The starting design is a nanobody modelled against a largely helical surface of Cop9 complex subunit 7a from Corchorus olitorius. Every structure and outcome here is a computed prediction, not an assay result.

Target: MDIEQKQAEWIDHFTKQASAQKGSALAPVIVEATSHPSLFAFSEILAVPAVAELEGTENSMYLEVLRLFAHGTWSDYKSKSDYQ

Starting design: QVQLVESGGGLVQPGGSLRLSCAASGSIFGLLAEGWYRQAPGKQRELVAHIRGNGTTRYADSVKGRFTISRDNAKNTVYLQMNSLKPEDTAVYYCNEVDLTYLSSSGGHVELYLSWGQGTQVTVSS

Folding the sequences together gives this model.
Amino acid sequence: MDIEQKQAEWIDHFTKQASAQKGSALAPVIVEATSHPSLFAFSEILAVPAVAELEGTENSMYLEVLRLFAHGTWSDYKSKSDYQ
Amino acid sequence: QVQLVESGGGLVQPGGSLRLSCAASGSIFGLLAEGWYRQAPGKQRELVAHIRGNGTTRYADSVKGRFTISRDNAKNTVYLQMNSLKPEDTAVYYCNEVDLTYLSSSGGHVELYLSWGQGTQVTVSS
């Protein structure tokens, strides 16, 4: 089985799931994607408009985690450790 | 709350090695991932190495073959072995951890927690 082909299938699956949800309903999709044993690339999921709309909401922490999995980028002003 | 404490940073000559440690303490119900990130002066914090709860690893291209991330589950500690160090590896190194928790008895809500350490300085200079 081609690892790149399987990766593409999982990406398609999760982007479709994320595109069907909004707000807090995205949380289980993001939890499942980030806990998935075979998913390594998260940039496509991060690009889903409904995911981007989590910015500035009570669910923004899920977006921040997805960014860490996708890009390794840190937002100093929105870190969970800054709020605790 | 999870608390993360980094150690093992310091000054080293080019070509040298360092081993960073990140010890986690606090209640953890479900570990998703731990990682090492670094931030050089004037740059954004960037991924160095990432290890998921399932054991899979991811490395920045600039460190592949030189750095190794590993985890000791008995000690709740993640390590970054850094070999063949170069001046461009100079940065503050941060560990992080992403955890799952169960909330609420009414439905078993699952939430993500993201924790960062305070950072440890690594300087590679002759």
């Amino acid at each position: 089985m081609d690892i790149e082909q399987k990766q593409a299938e999982w990406i398609d699956h999760f982007t479709k799931q994320a595109s069907a949800q909004k707000g807090s309903a995205l949380a289980p999709v993001i939890v499942e994607a980030t806990s998935h044993p075979s998913l390594f690339a998260f940039s496509e999921i991060l690009a889903v408009p409904a995911v981007a709309e989590l910015e500035g909401t009570e669910n923004s922490m899920y977006l921040e985690v997805l960014r860490l999995f996708a890009h390794g980028t840190w937002s100093d002003y929105k870190s969970k450790s800054d709020y605790q | 709350q999870v608390q993360l404490v980094e150690s093992g940073g310091g000054l080293v000559q080019p070509g040298g090695s360092l081993r960073l440690s990140c010890a986690a303490s606090g209640s953890i119900f479900g570990l998703l991932a731990e990682g090492w990130y670094r931030q050089a002066p004037g740059k954004q914090r960037e991924l160095v190495a990432h290890i998921r709860g399932n054991g899979t690893t991811r490395y920045a291209d600039s460190v592949k073959g030189r750095f190794t991330i590993s985890r000791d589950n008995a000690k709740n500690t993640v390590y970054l072995q850094m070999n063949s160090l170069k001046p461009e590896d100079t940065a503050v190194y941060y560990c992080n951890e992403v955890d799952l928790t169960y909330l609420s008895s009414s439905g078993g809500h699952v939430e993500l927690y993201l924790s960062w350490g305070q950072g440890t300085q690594v300087t590679v200079s002759s």

Numbering runs sequentially along each chain, without an antibody scheme. The binder's CDR3 loop lays hydrophobic side chains on target V31, M61, Y62, V65 and L68. Binder A33 in CDR1 and H50 and R52 in CDR2 gather around target F69.

Problem: Binder R58 in CDR2 grazes target F40, F69 and A70, while L100 in CDR3 rests on target V31. Is binding enhanced by R58->Y with L100->I?

Solution: No, it is predicted to be diminished, and the starting design stays. The mutant has no reliable pose, so contacts cannot explain why.

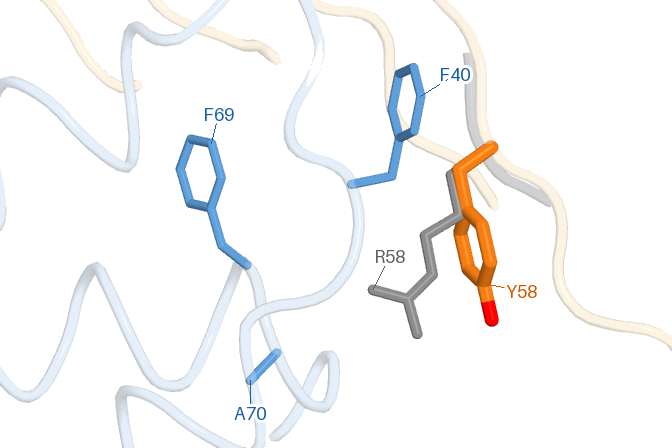
R58->Y overlaid on the earlier pose, with the old side chain gray, the new one orange, and target F40, F69 and A70 blue. These views use one predicted model apiece and draw its polar contacts as dashes; the text counts only contacts that most of the models share.

Problem: Binder A33, L100 and L114 touch target F69, V31 and L68, respectively. How does a mutant with A33->M, L100->W and L114->D stack up against the start?

Solution: Behind it in predicted binding, with no dependable pose. Added bulk or a charge beside target L68 could be responsible.

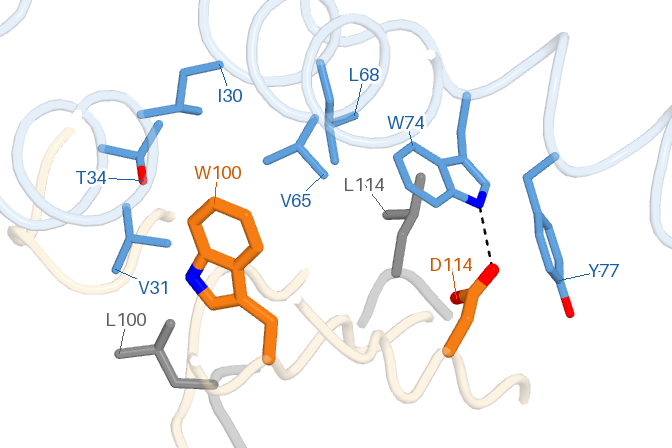
L100->W and L114->D near target V31, V65 and L68.

Problem: In CDR2, N54 brushes target P37 and T56 brushes target F40, while G107 in CDR3 has no steady contact. Do N54->F, T56->A and G107->P help or harm binding?

Solution: They help, by prediction, and all are kept. Binder F54 packs against target P37, while the other two positions engage no more than before. An aromatic ring suits proline's nonpolar face, though its contribution is not isolated.

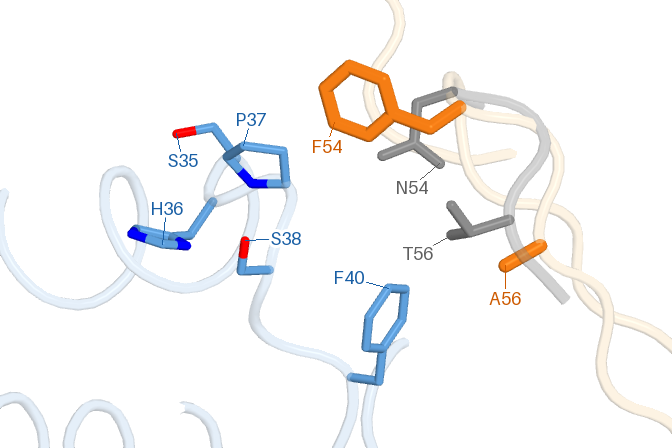
N54->F and T56->A beside target P37 and F40.

Problem: Binder R52 hydrogen-bonds to the backbone of target T34, H36 and L39 and lies against F42 and F69. Is binding impaired by R52->M?

Solution: Yes, predicted binding is severely impaired, and no convincing pose emerges. Methionine offers a long nonpolar chain but cannot donate those hydrogen bonds, which likely explains the loss.

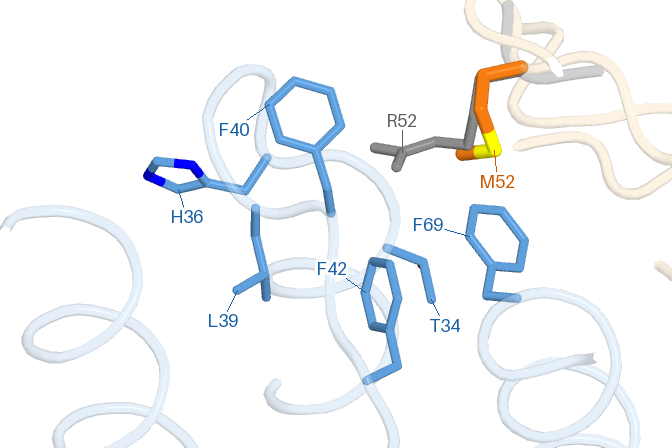
R52->M overlaid on the earlier pose, near target T34, H36 and L39.

Problem: In CDR3, L112 contacts target V31, M61, Y62 and V65, and L114 contacts target M61, E64 and L68. Is binding enhanced by L112->F with L114->I?

Solution: Yes, it is enhanced in the model, and both carry forward. The old contacts persist, while binder F112 adds target I30 and binder I114 adds target V65. Together they probably fill this hydrophobic patch more fully.

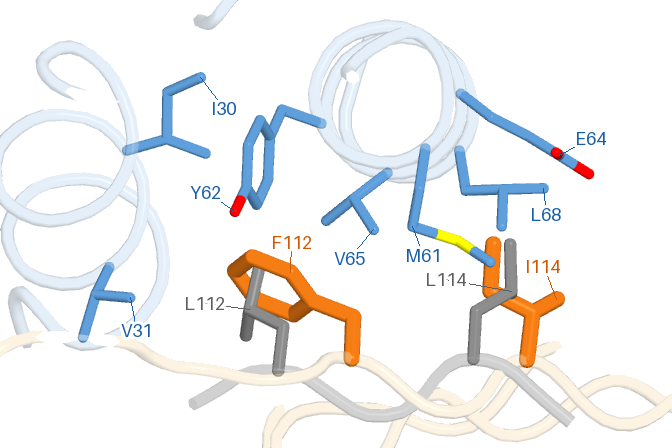
L112->F and L114->I against target I30, V31, V65 and L68.

Problem: Binder R52 still bonds to the target backbone at T34, H36 and L39. How does R52->T compare with the best design so far?

Solution: Far behind in predicted binding, without a trustworthy pose. Threonine is polar but presumably too short to bridge those backbone groups.

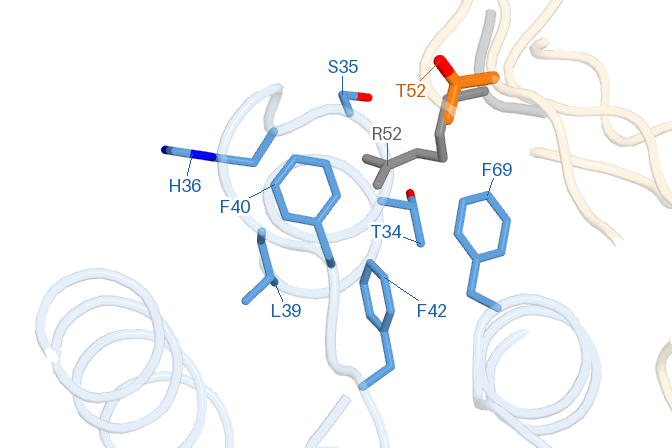
R52->T overlaid on the earlier pose, beside target T34, H36 and L39.

Problem: G30 in CDR1 and H109 in CDR3 lack steady contacts, and binder L100 sits on target V31. Do G30->R, L100->V and H109->N help or harm?

Solution: They help predicted binding, and all stay. Binder R30 hydrogen-bonds to target S35, V100 only skims target V31, and N109 remains free. Binder R58 trades a backbone bond at target F40 for one at H71, and binder V110 gains target A27. Arginine's reach may contribute, but the credit cannot be divided.

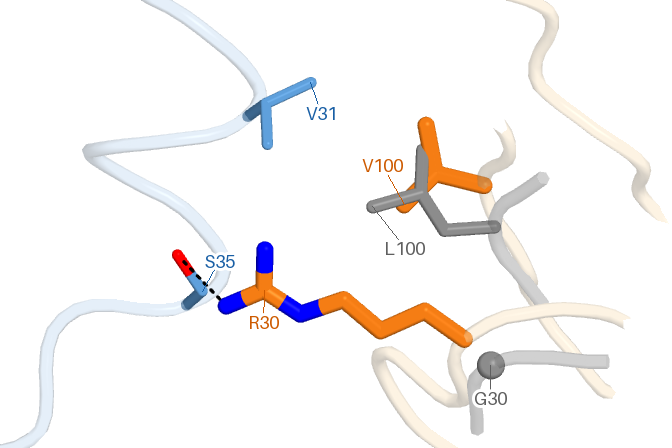
L100->V and G30->R with target V31 and S35.

Problem: Binder L32 in CDR1 grazes target T34, S35 and F69. Binder R52 holds the target backbone, and I114 covers target M61, E64, V65 and L68. Is binding impaired by L32->S, R52->K and I114->L?

Solution: Yes, greatly, according to the prediction, and the pose is uncertain. Lysine keeps the charge but lacks arginine's broad array of hydrogen-bond donors, one plausible cause among three changes.

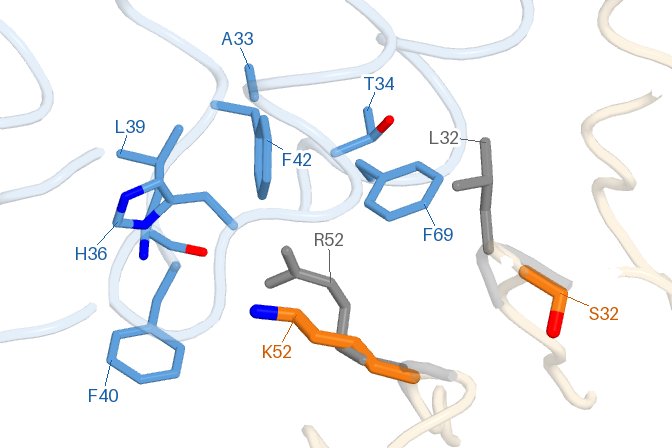
R52->K and L32->S overlaid on the earlier pose, near target T34, H36 and F69.

Problem: Binder L32 touches target T34, S35 and F69 only lightly. Is binding enhanced by L32->P?

Solution: No, computed binding is sharply diminished, with no settled pose. Such light contacts hardly explain this. Proline restricts the backbone and removes its amide hydrogen, so it may distort CDR1.

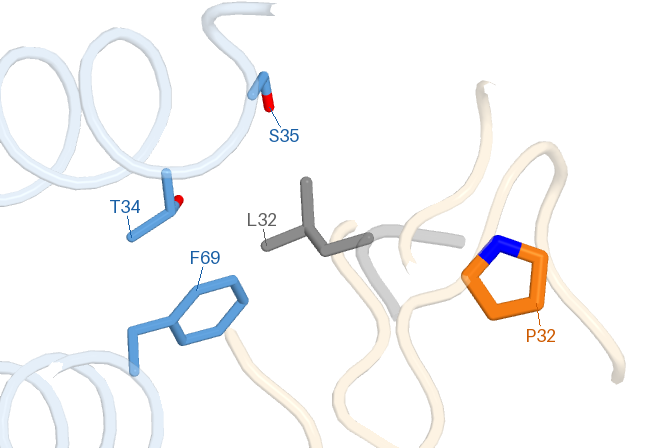
L32->P beside target T34, S35 and F69.

Problem: Binder H50 touches target F69 and H71, R58 hydrogen-bonds to target H71 and Y83, and V98 in CDR3 meets target V65 and F69. How does the H50->F, R58->Q, V98->Y mutant stack up?

Solution: Far behind the best design so far, by prediction. The pose shifts, putting binder F50 on target L68, F69 and W74, Q58 on target W74, and Y98 on target L68. Binder R30 gains a salt bridge to target E32, but framework Y37 and L47 lose target L68 and H71. The larger rings may push the binder out of place.

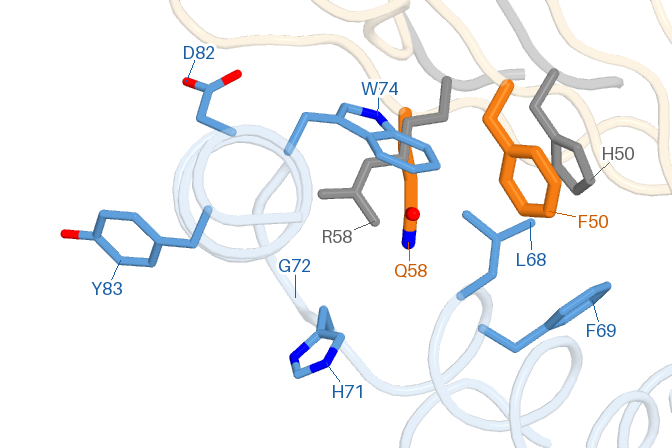
R58->Q and H50->F near target F69, H71, W74 and Y83.

Problem: Binder R52 bonds to target T34, H36 and L39, and R58 to target H71 and Y83, while G108 in CDR3 skims target S24, A27 and P28. Do R52->K, R58->W and G108->I help or harm?

Solution: They harm predicted binding badly, leaving no reliable pose. Replacing two hydrogen-bonding arginines is a likely cause, though no change is tested alone.

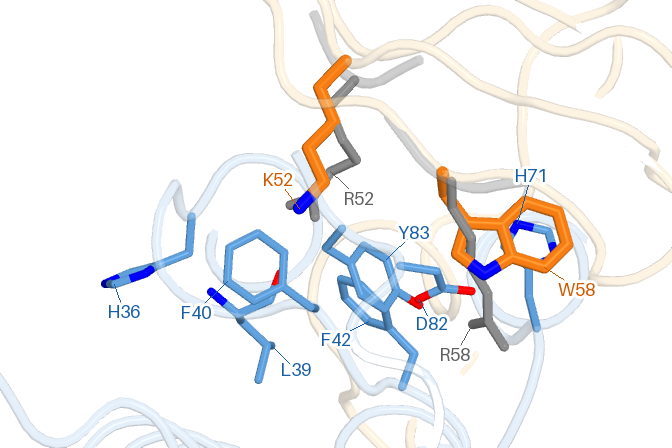
R52->K and R58->W overlaid on the earlier pose, near target H36, L39, H71 and Y83.

Problem: Binder G108 lies just within reach of target S24, A27 and P28. Is binding impaired by G108->L?

Solution: Not at all; it is predicted to be enhanced, and the change is kept. Leucine settles on target A25 and P28. That added nonpolar contact apparently outweighs the loss of binder R58's bond to the target H71 backbone.

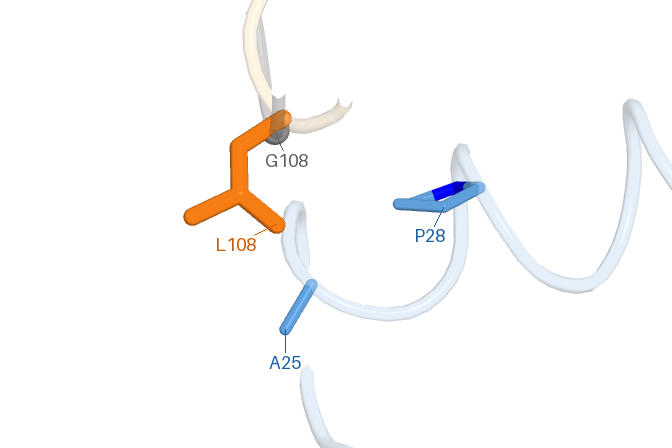
G108->L with target A25 and P28.

Problem: Binder R30 hydrogen-bonds to target S35, and V110 in CDR3 rests on target A27 and V31. Is binding enhanced by R30->Y with V110->A?

Solution: No, modelled binding is diminished. Binder Y30 finds no steady partner, and A110 merely brushes target A27, V31 and Y62. Both the lost bond and the thinner packing could matter.

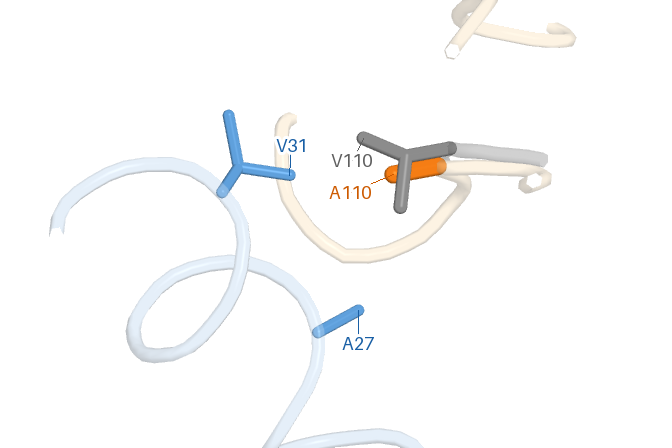
V110->A beside target A27 and V31.

Problem: Binder A33 touches target F69, T57 in CDR2 pairs backbone to backbone with target Q84, and R58 lies on target D76 and Y83. How do A33->W, T57->Q and R58->Y fare against the best design so far?

Solution: Far behind it in predicted binding. Binder W33 reaches target L68 and F69, but the pose shifts: binder Q57 and Y58 have no steady contacts, and Y37, L47 and H50 lose packing. Tryptophan may be too large for the space alanine occupies.

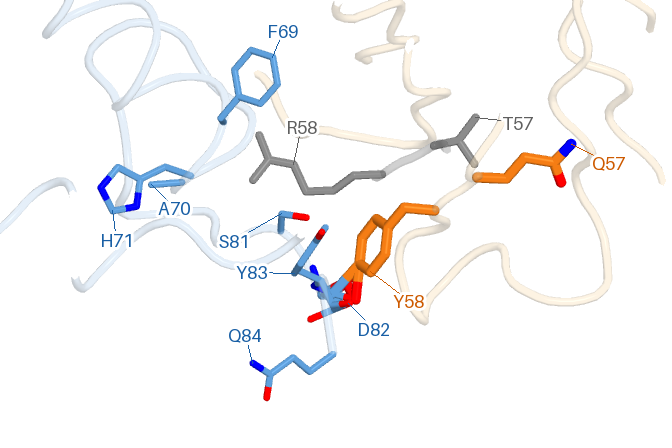
R58->Y and T57->Q near target H71, Y83 and Q84.

Problem: Binder F54 covers target H36 and P37, and T57 has its backbone bond to target Q84. Is binding impaired by F54->N with T57->I?

Solution: Yes, a large loss is predicted. The restored N54 hydrogen-bonds to the target H36 backbone and framework R45 gains target W74, but binder I57 disengages and V98 loses target F69. Removing the ring may cost packing, while isoleucine may displace the backbone that meets target Q84.

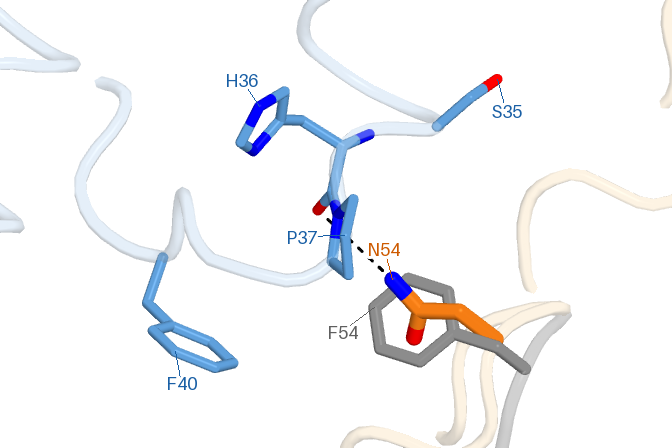
F54->N beside target H36 and P37.

Problem: Binder L32 and A33 both now press against target F69. Is binding enhanced by L32->H with A33->D?

Solution: No, it is expected to be greatly diminished, and the mutant cannot be placed with confidence. Burying polar groups, especially a charged aspartate, against phenylalanine is probably costly.

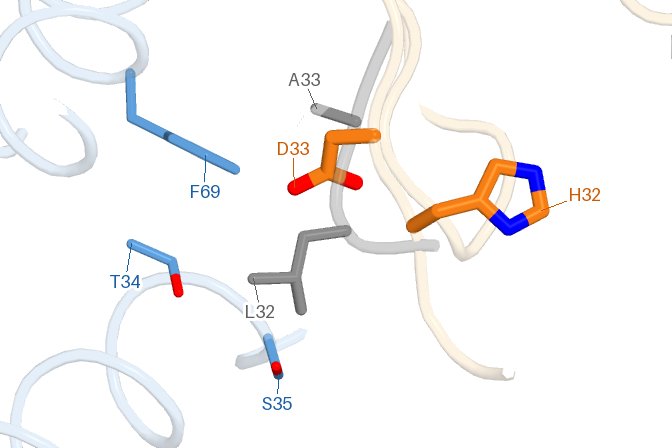
A33->D and L32->H near target T34, S35 and F69.

The best design overall carries G30->R, N54->F, T56->A, L100->V, G107->P, G108->L, H109->N, L112->F and L114->I. Its predicted binding is far better than the start's, and its interface is modelled with confidence.

Final design: QVQLVESGGGLVQPGGSLRLSCAASGSIFRLLAEGWYRQAPGKQRELVAHIRGFGATRYADSVKGRFTISRDNAKNTVYLQMNSLKPEDTAVYYCNEVDVTYLSSSPLNVEFYISWGQGTQVTVSS

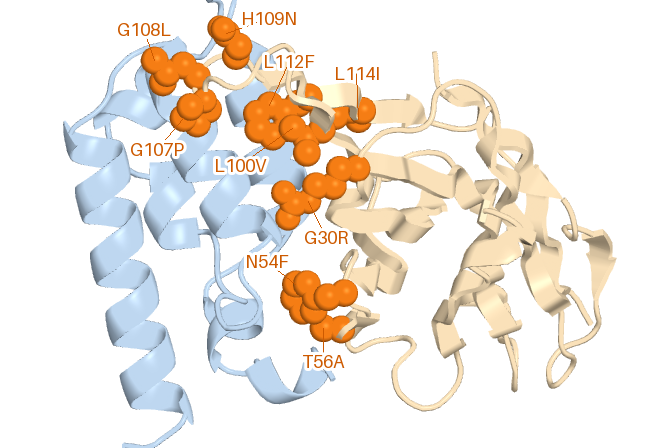
The final complex, with the target pale blue, the binder pale orange and side chains that differ from the start as orange spheres.

The predictions favor arginine at binder position 52, bonding to the target backbone at T34, H36 and L39. Around target F69 they favor the binder's existing L32, A33, H50 and V98. They also favor hydrophobic coverage: binder L108 on target A25 and P28, V110, F112 and I114 across the target helices, and F54 on target P37. Of these five, only L108 is tested alone. Polar links complete the interface: binder R30 to target S35, the T57 backbone to target Q84, and a salt bridge from framework K64 to target D82.

The clearest things to avoid are replacing binder R52 and putting proline at 32. Combined changes also argue, less directly, against bulk or charge at binder position 33, larger rings at 50 and 98, aspartate at 114, and giving up R58.